Mutating a minibinder against a bacterial phosphohistidine phosphatase

The target is a bacterial phosphohistidine phosphatase, an enzyme that removes phosphate from histidine. The binder is a helical protein of 77 residues.

Target sequence: MTKRLTLLRHAKSSWRDPDLTDFDRPLNKRGQRDAPMMGRRLAKRGFAPDLFLVSPALRTRLTAEIIAEQLEVDIGKLSFDHGIYLAGAHELINLLRCIDEQLQDVLLIGHNPGITDLANYLVGACIENVPTCGVFSVSLPITSWRDLEGTAGNLLFYDYPKKHIEP

Starting binder: SLEREQFVLARTAYLHGQREFNKVLEIFKKLFPNELFQKFKKALKSGDLEKVLKVFSSFSKEQVKKFMKAMHEVYGL

Modelled complex:
Amino acid sequence: MTKRLTLLRHAKSSWRDPDLTDFDRPLNKRGQRDAPMMGRRLAKRGFAPDLFLVSPALRTRLTAEIIAEQLEVDIGKLSFDHGIYLAGAHELINLLRCIDEQLQDVLLIGHNPGITDLANYLVGACIENVPTCGVFSVSLPITSWRDLEGTAGNLLFYDYPKKHIEP
Amino acid sequence: SLEREQFVLARTAYLHGQREFNKVLEIFKKLFPNELFQKFKKALKSGDLEKVLKVFSSFSKEQVKKFMKAMHEVYGL
Repeated sequence: MTKRLTLLRHAKSSWRDPDLTDFDRPLNKRGQRDAPMMGRRLAKRGFAPDLFLVSPALRTRLTAEIIAEQLEVDIGKLSFDHGIYLAGAHELINLLRCIDEQLQDVLLIGHNPGITDLANYLVGACIENVPTCGVFSVSLPITSWRDLEGTAGNLLFYDYPKKHIEP
Repeated sequence: SLEREQFVLARTAYLHGQREFNKVLEIFKKLFPNELFQKFKKALKSGDLEKVLKVFSSFSKEQVKKFMKAMHEVYGL
């Protein structure tokens, strides 16, 4: 009767090597620490998405792989779509409206400002900035992904690295 | 491809620029000649993504990387 959509902004990345393109930037030391930590928090919640929908940029791909490892999710559940790379909320909504209707619980791993803007759109929030490795999960009172646009969702949880790094 | 890189950069500049117009303009101004800056400012002010894309369609790989890096330093792309 409901769909679940979880939005995750990639873990913190590095541009220490100036010869890299944006697409090829890896995670930095902070991102390498934060991604497994956030994955463990998701595992403790019993988070078990049907599909990871992921930007193919290296930083989003590495984040997805680390999260999948922590959740013990098969690599075959990762789906890469270049349309997510630095996409805005409108493009993300259009992509989501076309996914397999049998999917009930989808994790989207992407970039700002699209991730922040989509999170705000879905629940009517005013978040200034979803931080790197931030995760925003909503339930949607829809039976078809095609109805996503124009639907008010209910926030299930919003978590991010600095919320829990310090005791 | 360069064309895809130009597209995603232009879209990134557009999305941030619609929200923080002057901030994005200052990033561009620091990197490029005034003539190109004025074209970008006009395109961004229009609110039309296609006009912004047109500005970036002539960017070299070096120009794309330079502006992408500067945008990243401000916005954490």

The site is mostly loops. Binder helix 1 lies along target Tyr85 to Glu91 and Pro113 to Asp117, while helix 5 and the tail meet target Trp15 and a basic cluster of Arg9, His10, Arg25 and Arg59. All structures and outcomes here are model predictions, not experimental results. Each trial mutates the current lead, initially the starting binder.

1. Binder His72 rests on target Trp15 and Arg25, and the Leu77 backbone hydrogen-bonds to target His10, Arg25 and Arg59. How does H72E/L77D affect the bound state? Prediction: it is greatly destabilised. No reliable pose emerges, although acids might seem suited to this basic patch. Losing the ring beside Trp15 may contribute.

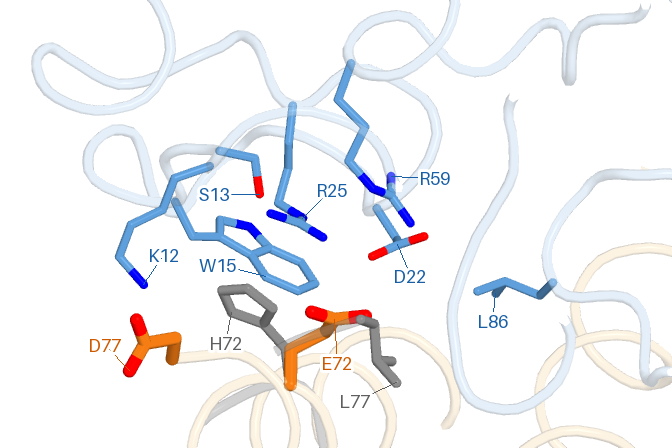
H72E/L77D overlaid on the earlier pose near target Trp15, Arg25 and Arg59, with old side chains gray, new ones orange and target residues blue. Here and below, any dashes link polar atoms that lie close in one sampled model; the text counts only contacts that most of the models share.

2. Binder Val8 sits against target Tyr85 and Leu86, and Lys69 against target Trp15. Is V8M/K69E worse at binding than the current lead? Prediction: yes, much worse. The complex cannot be modelled with confidence. Methionine may crowd the interface, or glutamate may suit the tryptophan face poorly.

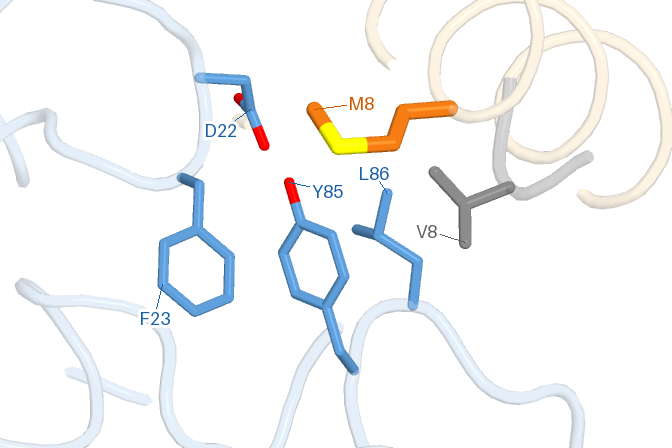
V8M beside target Asp22, Tyr85 and Leu86.

3. Binder Thr12 grazes target Leu86, and Leu15 covers target Gly88 and Pro113. What does T12M/L15E do to affinity? Prediction: it reduces it sharply. No dependable pose remains. Burying a charge on this nonpolar patch is a plausible cause, though Met12 could share the blame.

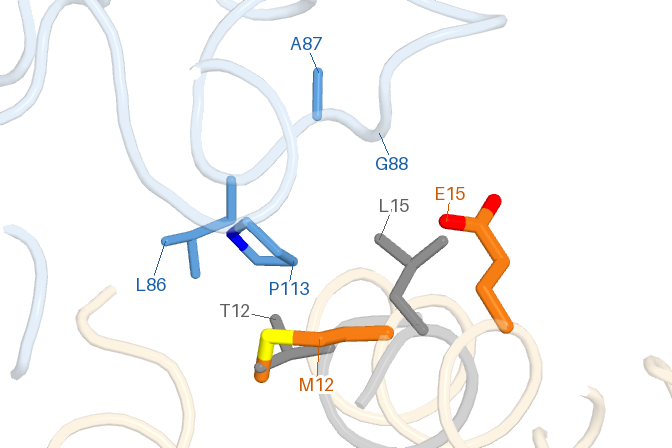
T12M/L15E near target Leu86, Gly88 and Pro113.

4. Binder His16 touches target Pro113, while Leu49, in helix 4, has no lasting target contact. What does H16Y/L49F do to the binder's affinity? Prediction: it raises it. Tyr16 lies against target Asn112 as well as Pro113, and Phe49 stays off the interface. Binder Glu5 gains target Thr21 and Asp22, while Arg11 loses target Tyr85 and Ala87. A larger ring on proline is a likely benefit, but the two mutations are not separated. Both are carried forward.

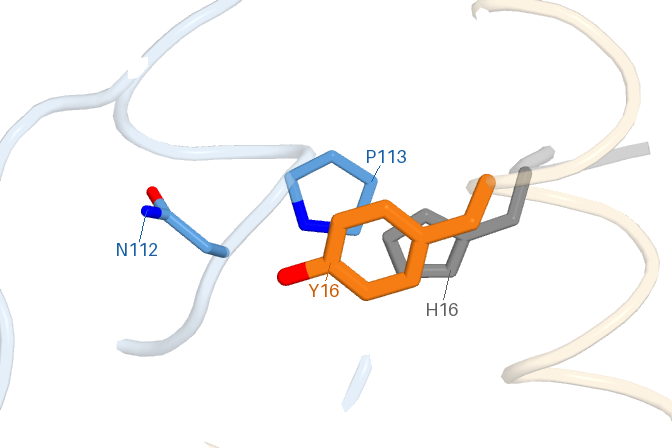
H16Y with target Asn112 and Pro113.

5. Binder Val8 now contacts target Asp22 and Leu86. Does V8L give the target a stronger partner? Prediction: no, a roughly equivalent one. Leu8 meets target Tyr85 and Leu86. Binder Arg11, Lys65 and Lys69 gain contacts while Glu5 loses its own, so the changes may cancel. Val8 stays.

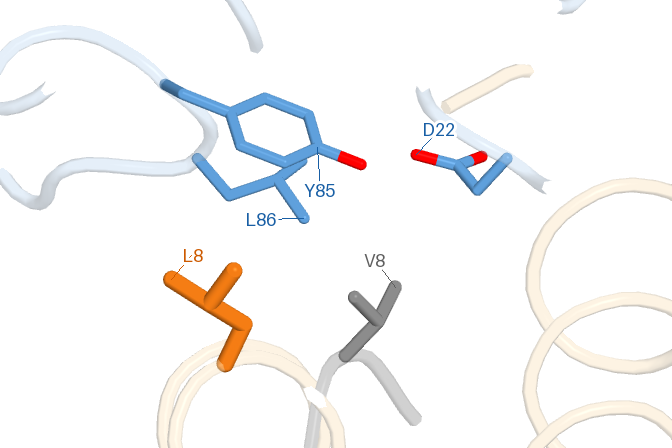
V8L among target Asp22, Tyr85 and Leu86.

6. Binder Arg11 forms a salt bridge with target Glu91 and a hydrogen bond to the Leu86 backbone, and His72 touches and hydrogen-bonds to target Trp15. Will R11Y/H72M bind worse? Prediction: yes, far worse. The model finds no convincing pose. The pair removes both a charge and a ring, and either loss could matter.

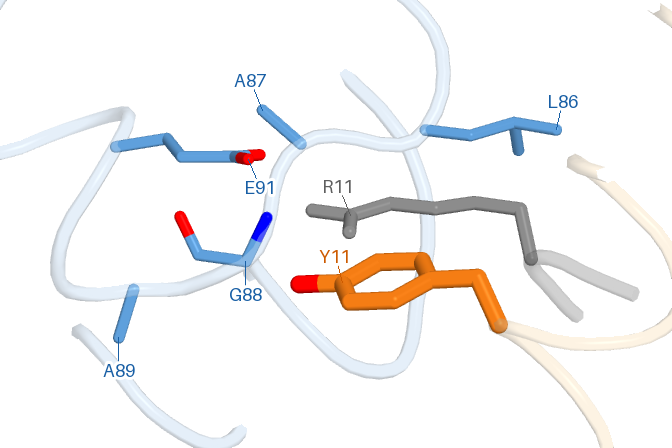
R11Y near target Leu86, Ala87 and Glu91.

7. Binder Arg11 still links target Glu91 and the Leu86 backbone. What is the impact of R11F alone on the bound state? Prediction: it is strongly destabilised. The pose again becomes uncertain. Phenylalanine offers neither a charge nor a hydrogen-bond donor, which suggests that this position needs its polar links.

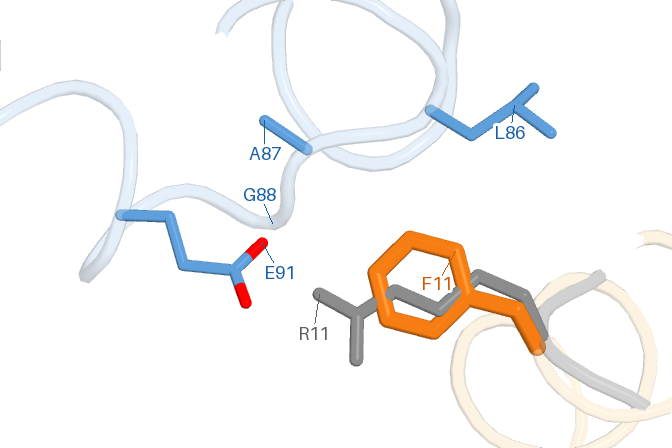
R11F overlaid on the earlier pose beside target Leu86 and Glu91.

8. Binder Arg19 lies on target Pro113, pairs with Asp117 and hydrogen-bonds to the Glu128 backbone. Is R19M a worse binder than the current lead? Prediction: yes, by a wide margin. No trustworthy pose is found. Methionine is long but uncharged, so the charged tip probably matters.

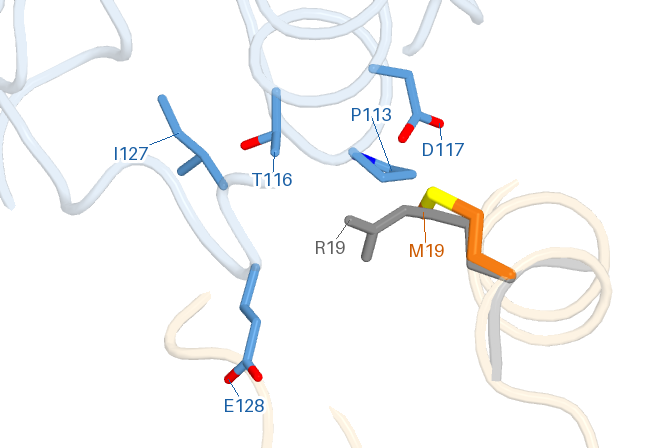
R19M overlaid on the earlier pose near target Pro113, Asp117 and Glu128.

9. Binder Arg11 reaches target Glu91 and the Leu86 backbone. What does R11K do to affinity? Prediction: it raises it. Lys11 keeps both the salt bridge and the hydrogen bond, consistent with a need for positive charge. The contacts do not explain its advantage over arginine. R11K joins the current lead.

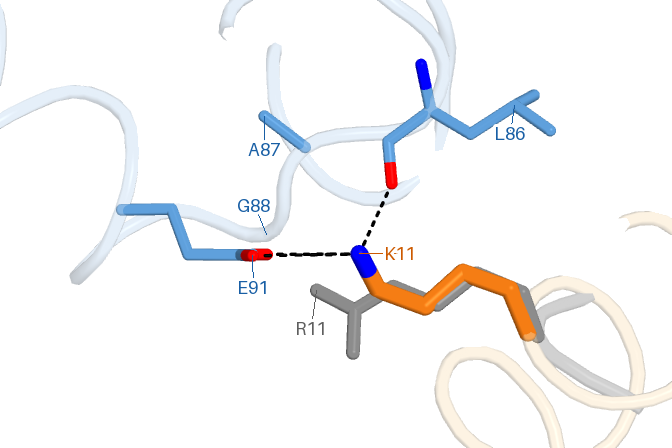
R11K with target Leu86 and Glu91.

10. Binder Met68 leans on target Trp15. How does M68K change affinity? Prediction: it lowers it. Lys68 still touches Trp15, so contacts alone give no explanation. A charged tip may be harder to bury here than methionine. Met68 stays.

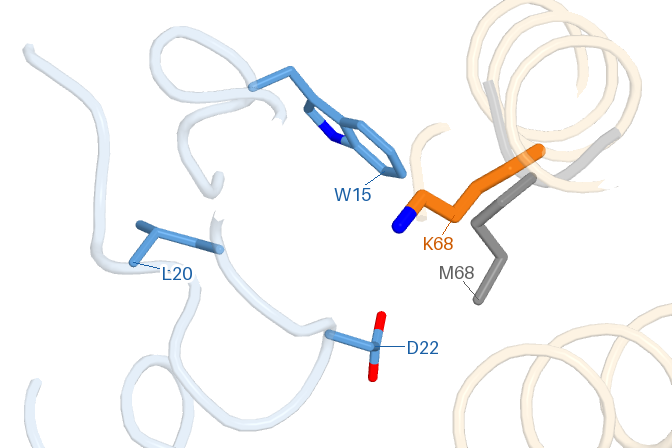
M68K near target Trp15, Leu20 and Asp22.

11. Binder Glu5 touches target Thr21 and hydrogen-bonds to the Asp22 backbone, and Leu15 covers target Gly88 and Pro113. Does E5T/L15N make a stronger partner? Prediction: no, a much weaker one. Thr5 has no steady contact. Asn15 keeps target Pro113 and hydrogen-bonds to the Leu86 backbone, while binder Lys11 loses its bond to that backbone and Lys65 its salt bridge to target Asp19. Shorter reach at 5 and polarity at 15 could both be costly.

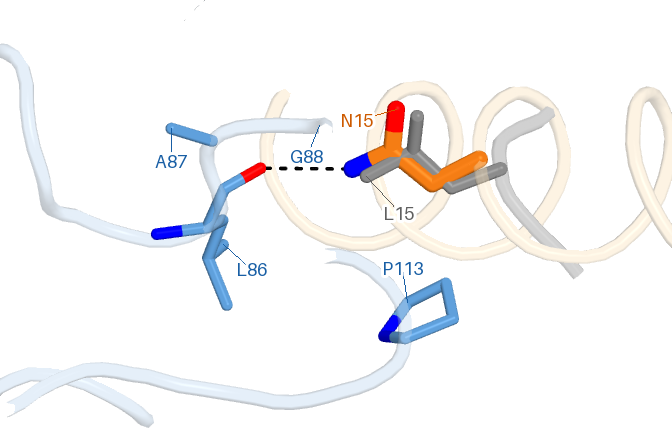
L15N beside target Leu86, Gly88 and Pro113.

12. Binder Arg19 holds target Pro113, Asp117 and Glu128, while Leu77 touches target Trp15 and bonds through its backbone to His10 and Arg25. Will R19S/L77M bind worse? Prediction: yes, worse. Ser19 makes no lasting contact, and Met77 only skims Trp15 and the basic cluster. The lost salt bridge is a likely factor, although the pose survives here, unlike with R19M on an earlier lead.

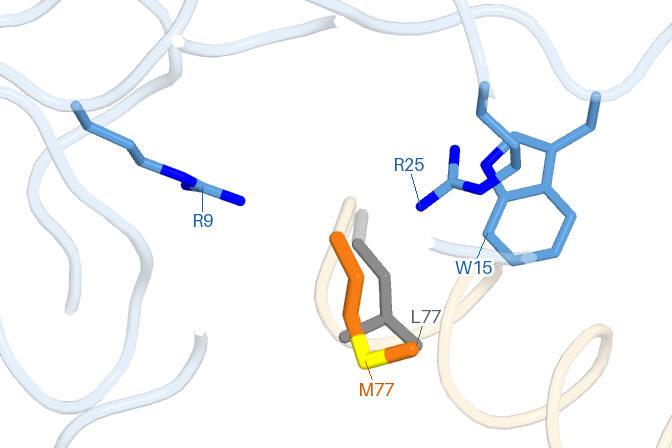
L77M near target Arg9, Trp15 and Arg25.

13. Binder Val8 contacts target Asp22, Tyr85 and Leu86, and His72 engages target Trp15. How does V8A/H72Y affect the bound state? Prediction: it is stabilised. Ala8 only brushes its neighbours, whereas Tyr72 spreads over target Ser13, Ser14 and Trp15 and hydrogen-bonds to the Ser13 backbone. Binder Lys69 regains target Trp15, and Leu77 trades that contact for a backbone bond to target Arg59. Tyrosine's reach may help, or alanine may ease the fit. Both are carried forward.

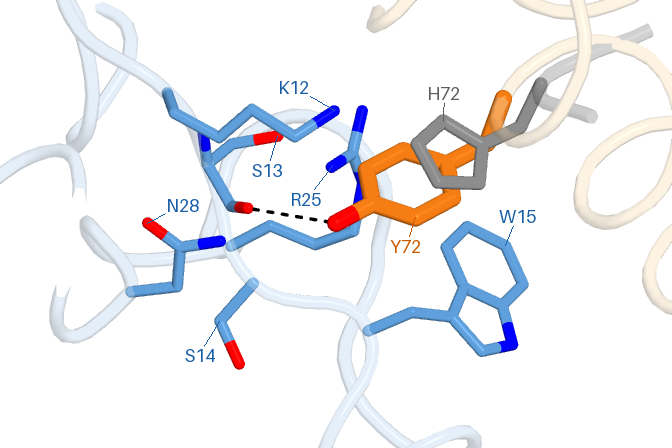
H72Y against target Ser13, Ser14 and Trp15.

14. Binder Glu5 meets target Thr21 and the Asp22 backbone. Is E5W worse at binding than the current lead? Prediction: yes, far worse. Trp5 touches target Trp15, Leu20, Thr21 and Asp22 and hydrogen-bonds to the Leu20 backbone. However, binder Tyr72 no longer lies on target Ser13 and Ser14, and Leu77 loses target Arg59. The bulky ring seems to gain local contact at the expense of helix 5 and the tail.

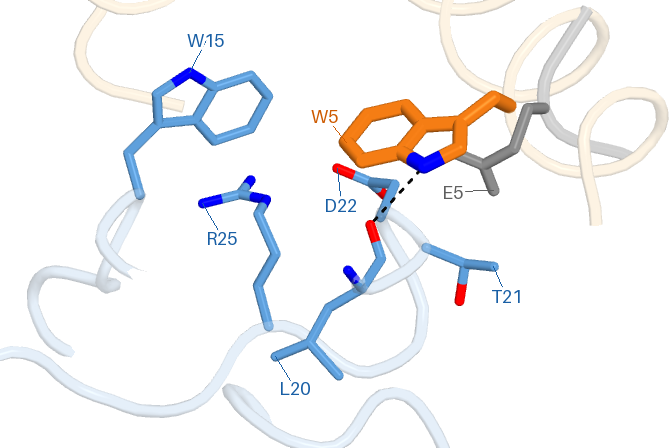
E5W among target Trp15, Leu20, Thr21 and Asp22.

15. Binder Leu15 sits on target Gly88 and Pro113. What does L15I do to affinity? Prediction: it reduces it greatly. No reliable pose is left. Isoleucine is similarly hydrophobic but branches next to the backbone, which may spoil the fit or the helix.

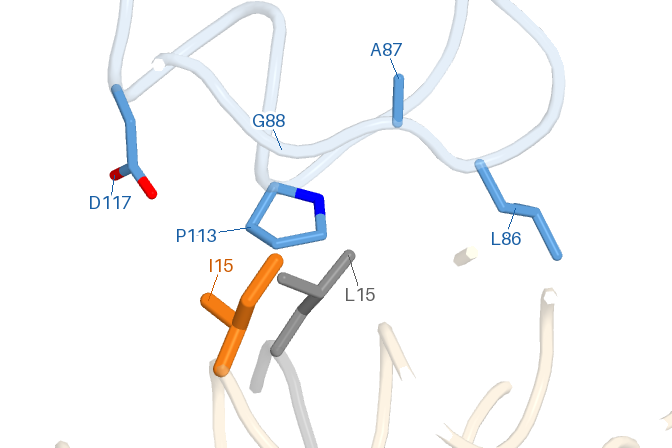
L15I near target Gly88 and Pro113.

16. Binder Lys65 forms a salt bridge with target Asp19, and Tyr72 spans target Ser13 to Trp15. How does K65L/Y72T change affinity? Prediction: it lowers it greatly. Leu65 merely grazes target Pro18, Thr72 engages only target Trp15, and binder Lys69 slips off that tryptophan. The lost charge pair and the lost ring may both contribute.

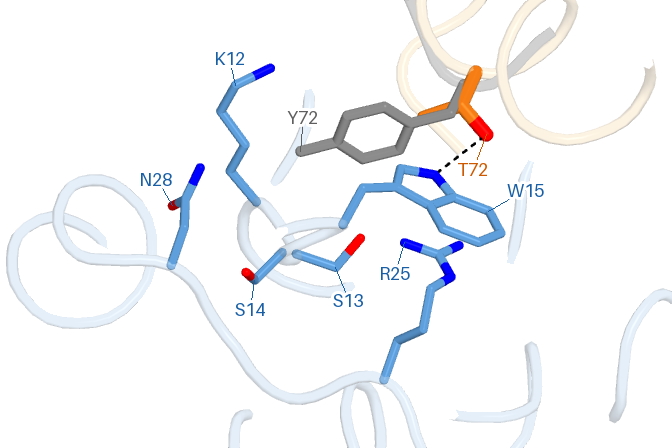
Y72T beside target Ser13, Ser14 and Trp15.

17. Binder Leu15 still covers target Gly88 and Pro113. Does L15Y give the target a stronger partner? Prediction: no, an about equal one. Tyr15 covers the same patch and adds a hydrogen bond to target Glu91, but binder Lys11 loses its bond to the target Leu86 backbone, perhaps offsetting the gain. Leu15 stays.

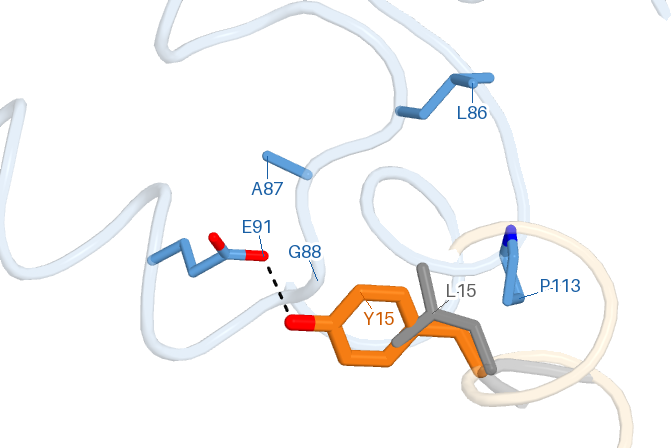
L15Y with target Gly88, Glu91 and Pro113.

The best design overall comes from trial 13 and carries V8A/R11K/H16Y/L49F/H72Y. It has a confidently modelled interface and is predicted to bind far better than the starting binder.

Final binder: SLEREQFALAKTAYLYGQREFNKVLEIFKKLFPNELFQKFKKALKSGDFEKVLKVFSSFSKEQVKKFMKAMYEVYGL

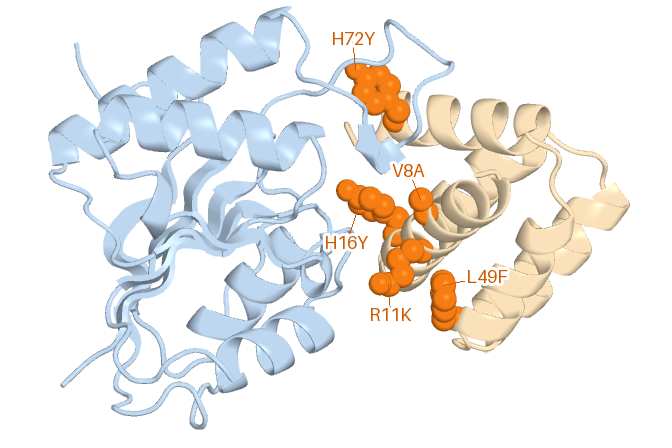
The whole final complex, with the target pale blue, the binder pale orange and side chains that differ from the start as orange spheres.

On binder helix 1, the predictions favor positive charges facing the target's acids: lysine at 11 for Glu91 and arginine at 19 for Asp117. Between them, leucine or tyrosine at 15 covers target Gly88 and Pro113. Glutamate at 5 suits the target Asp22 backbone, and position 8 accepts alanine, valine or leucine.

On helix 5, they favor methionine at 68 against target Trp15. Tyrosines at 16 and 72 and lysines at 65 and 69 also belong to the favored interface, though their support comes from paired mutations. The backbone of binder residues 75 to 77 hydrogen-bonds to the target's basic cluster.

The predictions argue against uncharged replacements at 11 or 19, isoleucine at 15, tryptophan at 5 and lysine at 68. Less certainly, because they appear only in pairs, they also disfavor glutamate or asparagine at 15 and non-aromatic residues at 72.